# Tuning a minibinder against a mycobacterial DUF732 protein

The target was a DUF732 domain-containing protein from Mycobacterium: MFHFVTTIKGAAIALAVSGIAATALGNTASAHADESTYLSLVHSRDIAAPDPTLISLGYQVCADARAHTPKDNTVQTIDQQAQISDPIEAMFVYNAALINLCPGVQPGP

The starting design was a 69-residue minibinder: SEYEEFERVVKEVEEIKDDDERREKLREFFKKHNASEGFPEMIRDVLRSLGGGKVAELLLEVYMEQEAQ

Predicted structure:
Amino acid sequence: MFHFVTTIKGAAIALAVSGIAATALGNTASAHADESTYLSLVHSRDIAAPDPTLISLGYQVCADARAHTPKDNTVQTIDQQAQISDPIEAMFVYNAALINLCPGVQPGP
Amino acid sequence: SEYEEFERVVKEVEEIKDDDERREKLREFFKKHNASEGFPEMIRDVLRSLGGGKVAELLLEVYMEQEAQ
């Protein structure tokens, strides 16, 4: 059975129902992950990490946010794995990933 | 509407050459609307529709500034 994950702002942990990608298709956070736009934004910054690394980190942002992992912990992971010296750039990657790879997922605390 | 105003702001920002002036224009818009219900979701929708590029980069920077406050 698939259940529509509904989220109000600060909404239910609809993800808890989902050992599966939580979002069914339907008309909610069903916007497709847009890897091209995500990479375009990250490439506009001075970030040298390879695209496969950036994509893997982007989906880790999505998983961490769904799990309510603190934002700073995920940003630190990005900082280390993409070898970013400026934490503002790691935060840029974090937000670019949430917006484009998992629209509708709220940032971690 | 906020959406129509935002479309106009984006077009104005696209025509500005100075990035600091672009940021300030976007900050003024955020300051006017940041308390509106649904504003963060509207910004995310606009960011996705822009598909990248310089205006999208600057909009995301300003969005991050407002989230940090």

All structures and outcomes here were computed, so statements about binding describe modelled interfaces that no experiment has tested.

## Helix 3, the adjoining loop and helix 4

The first mutant changed the binder's R to Y at position 48, G to M at position 51 and E to D at position 57. It was a far poorer predicted binder than the starting design, which remained the current lead. Originally, R48 in helix 3 lay against target I99 and P103, G51 grazed target T37 and S40, and E57 in helix 4 formed a salt bridge with target R45. The mutant could not be placed reliably, and no single change could be blamed.

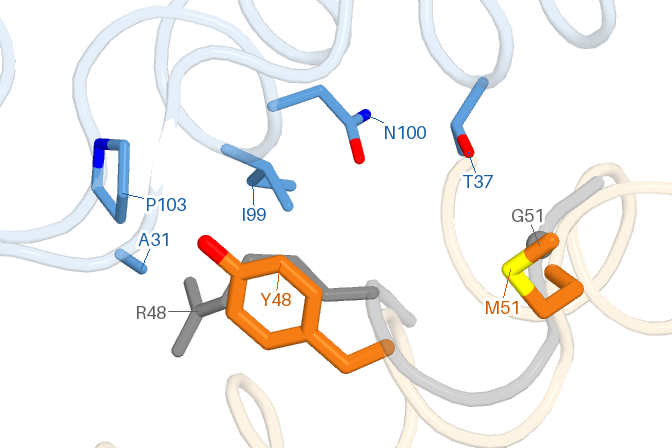
R to Y at position 48 and G to M at position 51, overlaid on the earlier pose near target T37, I99 and P103, with old side chains gray, new ones orange and target residues blue. The close-ups each come from a single predicted structure, whose polar contacts are dashed; the description keeps to bonds found in a majority of the models.

Changing E to Y at position 41, R to K at position 44 and R to H at position 48 was predicted to impair binding severely. Position 41 stayed off the target, and K44 kept the arginine's contact with target I99. The binder shifted, however, and H48 only brushed target D34, I99 and N100. Histidine may have lacked the reach of arginine's long, flexible side chain.

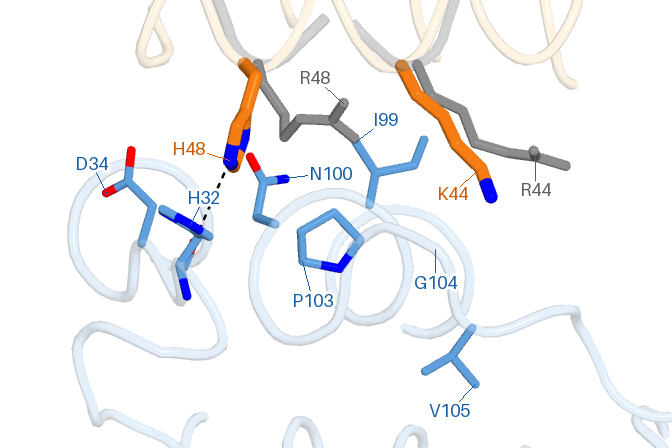
R to H at position 48 and R to K at position 44, with target D34, I99, N100 and P103.

The next mutant combined R to L at position 44, G to Q at position 51 and E to Q at position 61, and was a much poorer predicted binder. No dependable binding arrangement emerged. In the current lead, R44 rested on target I99 and E61 paired with target R45. Glutamine resembles glutamate in shape but is uncharged, so losing that salt bridge was one plausible cause.

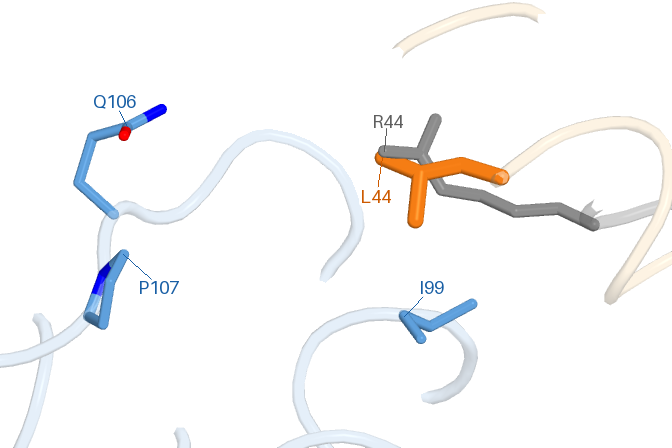
R to L at position 44, with target I99, Q106 and P107.

Together, R to K at position 22, G to K at position 51 and E to P at position 57 were predicted to improve binding, and this mutant became the current lead. Position 22 had no lasting contact either way. As the binder resettled, K51 in the loop formed a salt bridge with target D34, which glycine could not offer. P57 gave up the glutamate's contacts with target R45 and F92 and sat against target L41 and S44. Proline's compact ring suits a leucine neighbour and is often tolerated near the start of a helix. Either new contact may have helped, but neither change was tested alone.

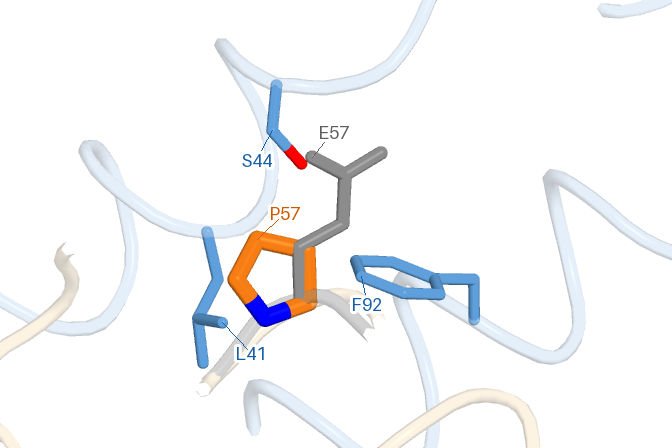
E to P at position 57, with the old binder overlaid on the new pose beside target L41, S44 and F92.

## Binder position 48 and target I99

A single change, R to A at position 48, gave a far poorer predicted binder. In the current lead, R48 lay across target I99 and P103 and hydrogen-bonded to the backbone of I99. A48 only skimmed that isoleucine, and the binder moved. Arginine offers both a hydrocarbon stem for packing and a tip that donates hydrogen bonds, and alanine's methyl group was probably too little to replace them.

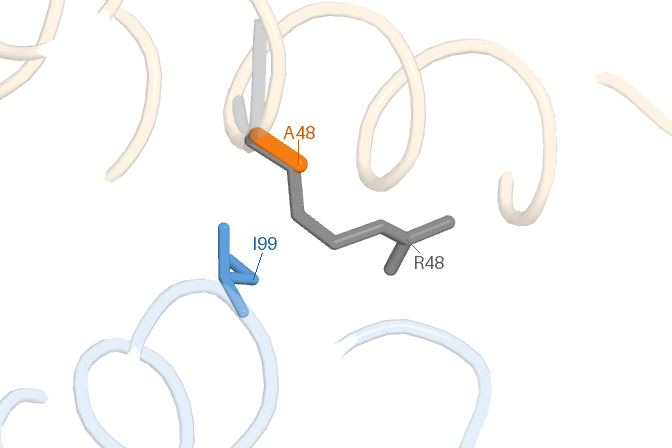
R to A at position 48, with the old binder overlaid on the new pose beside target I99.

Combining R to A at position 48 with Q to V at position 66 and A to E at position 68 was also predicted to impair binding sharply. The binder again shifted, with A48 scarcely reaching target I99. V66 found no partner and E68 only grazed target M91, apparently too little to offset the missing arginine.

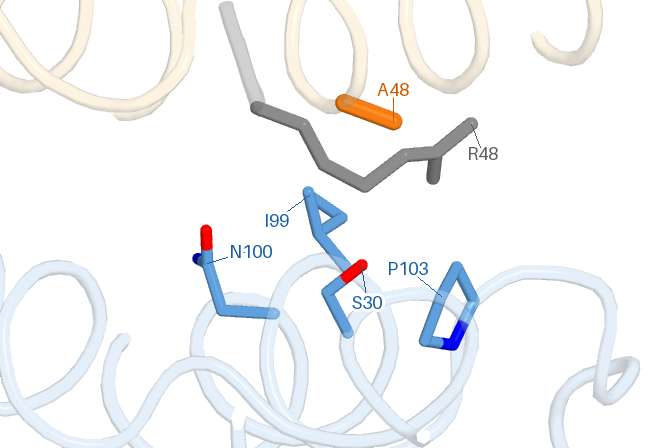
R to A at position 48, with target S30, I99, N100 and P103.

## Helix 1 and the contacts at target R45 and I99

Changing E to L at position 2 produced a better predicted binder, which became the current lead. Neither residue at this helix 1 position engaged the target consistently. The binder's placement altered, but the contacts did not explain the gain.

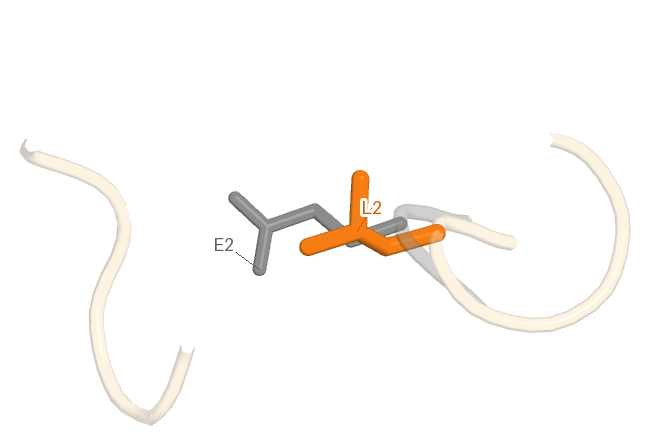
E to L at position 2, with no target residue near enough to draw.

On its own, E to L at position 61 was predicted to impair binding greatly. E61 had formed a salt bridge with target R45. L61 still lay against that arginine and also reached target F92, but could not pair with a charge. The salt bridge therefore seemed worth more than the added hydrophobic contact, perhaps especially because binder position 57 no longer supplied an acid.

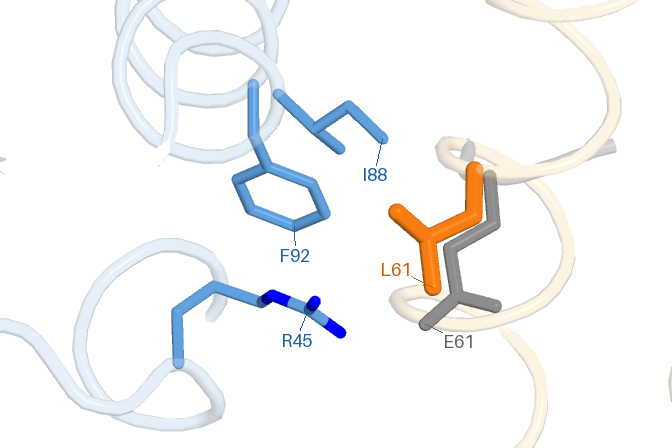
E to L at position 61, with target R45, I88 and F92.

A mutant carrying R to F at position 48, E to Q at position 61 and E to R at position 67 was a much poorer predicted binder. It docked differently: F48 met target T37, S40 and L41 instead of I99 and P103, while Q61 left target R45 for a glancing contact with N95. R67 brushed target I99 and G104. Removing both R48 and E61 probably left too little to hold the earlier orientation.

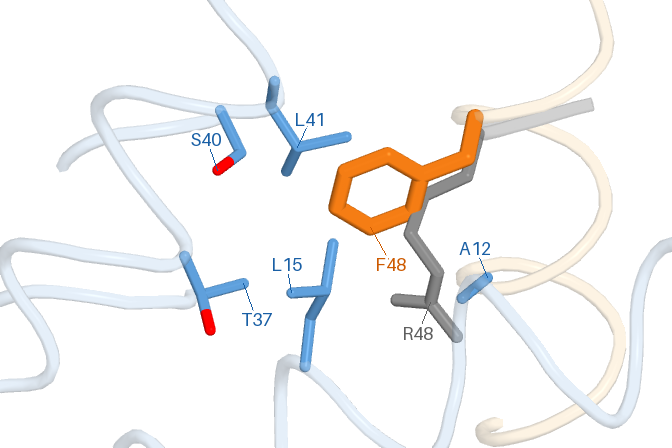
R to F at position 48, with the old binder overlaid on the new pose near target T37, S40 and L41.

## The scaffold behind the binding face

The changes F to L at position 6, E to K at position 15 and S to A at position 49 were jointly predicted to improve binding, and all three were carried into the current lead. None of these positions held a stable contact with the target before or after. Alanine favors helices more than serine does and might have steadied helix 3 beside R48, but the contacts offered no explanation and no change was isolated.

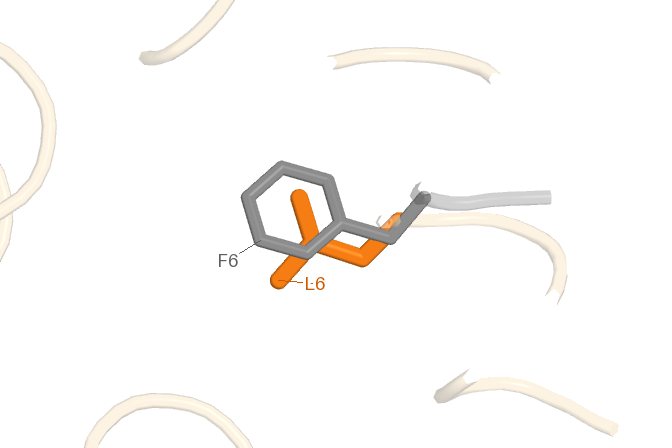
F to L at position 6, with no target residue close enough to show.

With V to A at position 62, the design became a poorer predicted binder, so valine was kept. Neither residue met the target, yet the binder shifted. R48 left target I99 and P103 to form a salt bridge with target D34, which K51 lost. R44 gained contact with target P103, and L47 with target L41. The smaller side chain may have altered the binder's internal packing, indirectly rearranging the interface.

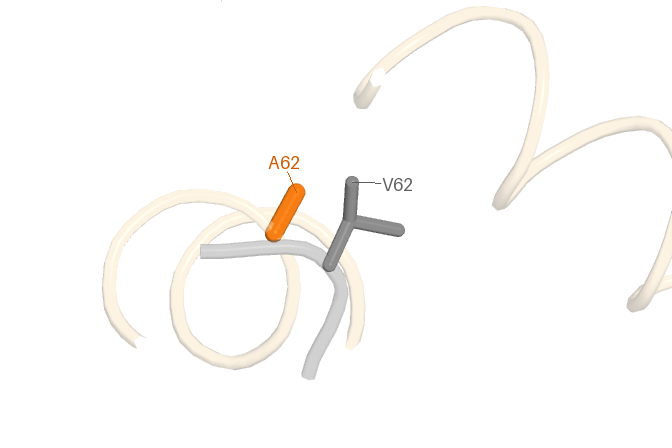
V to A at position 62, with no target residue within drawing range.

## The face formed by helices 3 and 4

Changing R to M at position 48, A to S at position 56 and L to S at position 60 was predicted to impair binding severely, and yielded no trustworthy placement. In the current lead, R48 covered target I99 and P103, A56 just reached target L41, and L60 nestled against target F92 and A96. Small, polar serine seemed ill suited to that last hydrophobic patch, though losing R48 could also have accounted for the result.

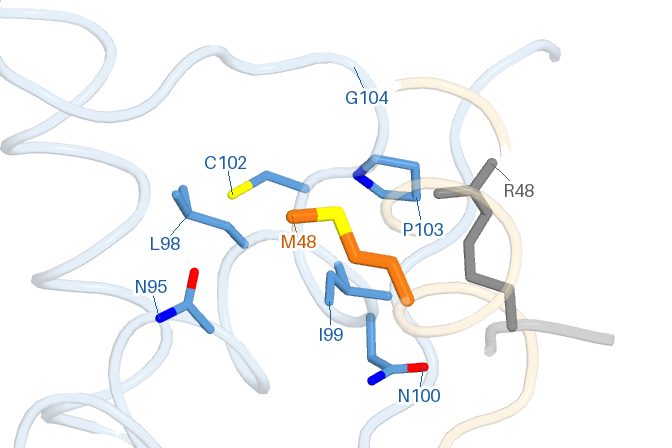
R to M at position 48, overlaid on the earlier pose near target I99, N100 and P103.

The lone change A to Y at position 56 made a far poorer predicted binder. A56 had only light contact with target L41, which might suggest room to grow, but the tyrosine mutant could not be docked convincingly. The gap was probably too narrow for an aromatic ring.

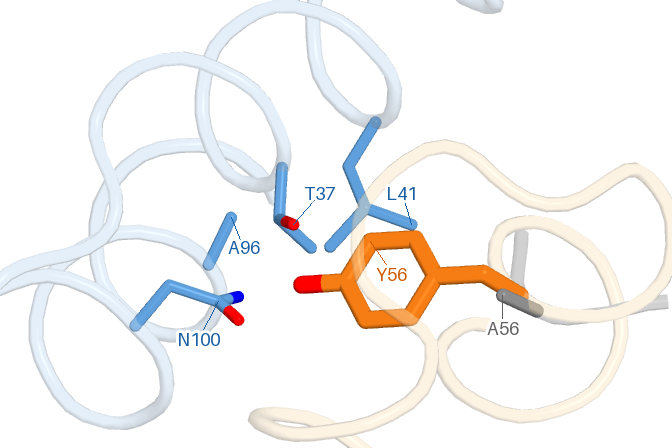
A to Y at position 56, overlaid on the earlier pose near target T37, L41, A96 and N100.

Another mutant joined R to E at position 44, E to L at position 61 and M to F at position 64, a combination predicted to impair binding heavily. The binder adopted another orientation. Position 44 lost target I99, L61 lay against target N95 instead of R45, and F64 kept none of the methionine's contacts with target M91, F92 and N95. Flexible methionine may have fitted better than a rigid ring, although L61 had already been costly alone.

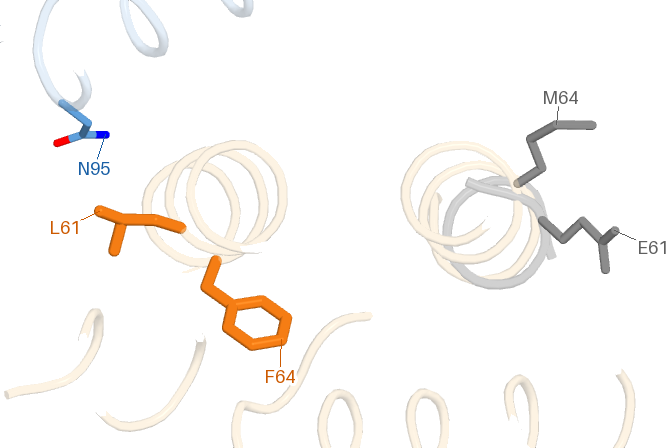
E to L at position 61 and M to F at position 64, with the old binder overlaid on the new pose beside target N95.

Introducing A to V at position 56, P to Y at position 57 and E to D at position 61 gave a much poorer predicted binder, whose position on the target was uncertain. Larger residues at 56 and 57 may have crowded target L41 and S44. Aspartate kept the negative charge but, being one carbon shorter, might have reached target R45 less well.

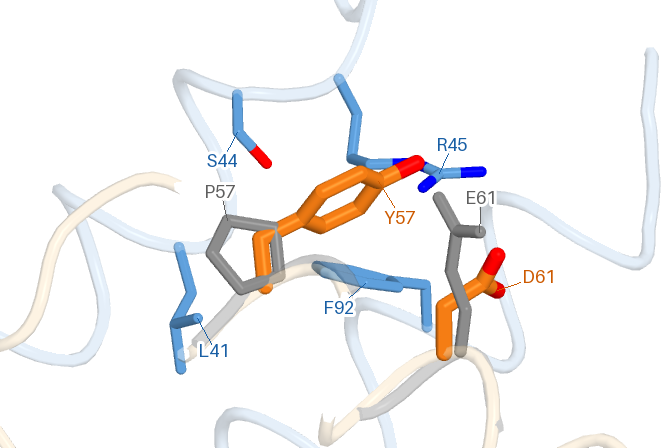
P to Y at position 57 and E to D at position 61, overlaid on the earlier pose near target L41, S44, R45 and F92.

The combination of A to G at position 56, L to F at position 60 and E to Q at position 61 was predicted to impair binding greatly. Without a reliable complex, the causes could only be inferred. Glycine can loosen a helix, phenylalanine may have been too bulky against target F92 and A96, and glutamine could not form the salt bridge with target R45.

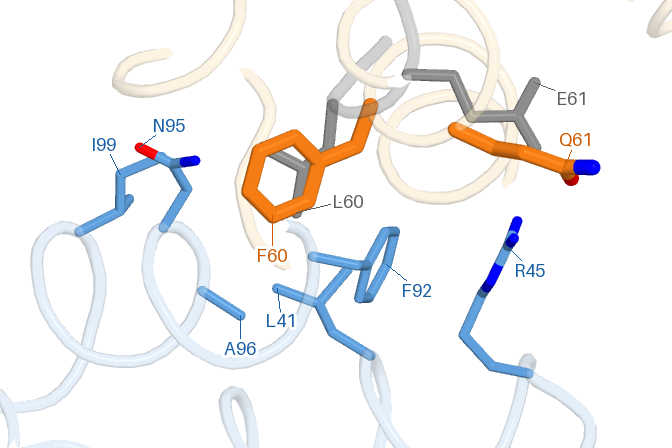
L to F at position 60 and E to Q at position 61, with target L41, R45, F92 and A96.

A mutant with N to K at position 34, R to A at position 48 and Q to E at position 69 was a far poorer predicted binder. Positions 34 and 69 stayed clear of the target, and A48 again made only faint contact with target I99. Binder L60 gained contact with target N95, and binder E67 formed a salt bridge with target K71, but these apparently did not compensate for the lost arginine.

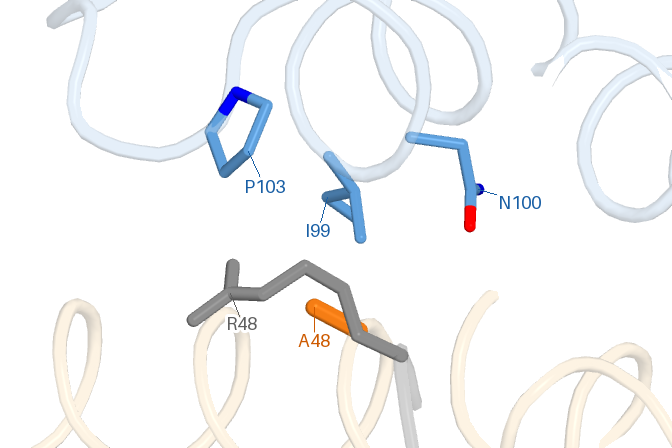
R to A at position 48, with target I99, N100 and P103.

## The whole interface

The best design overall was a far better predicted binder than the start, and carried L2, L6, K15, K22, A49, K51 and P57: SLYEELERVVKEVEKIKDDDEKREKLREFFKKHNASEGFPEMIRDVLRALKGGKVAPLLLEVYMEQEAQ

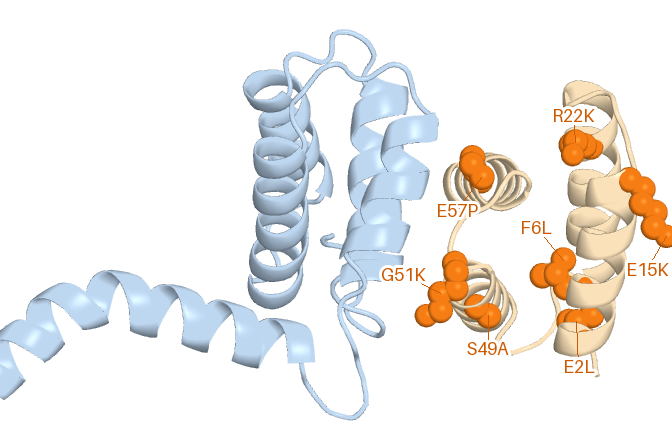
The final complex, with the target pale blue, the binder pale orange and side chains that differ from the start as orange spheres.

The predictions favored a binder that covered the target's hydrophobic surface and paired with the charges beside it. The clearest preferences were arginine at position 48, lying across target I99 and P103, and glutamate at position 61, bridging to target R45. Every mutant that replaced either was a far poorer predicted binder, including a single change at each.

The remaining packing came from R44 and L47 on target I99, L60 on target F92 and A96, and M64 on target M91, F92 and N95. Long or aliphatic side chains appeared suitable there, though L47 was never varied and the others changed only in combinations. A lysine at 51 facing target D34 and a compact proline at 57 beside target L41 were favored as part of one set of changes.

The predictions argued against shortening R48, neutralizing E61, placing a bulky ring at 56 or trimming V62. They also favored some scaffold changes that made no steady contact, while new contacts elsewhere did not make up for losing those of R48 or E61.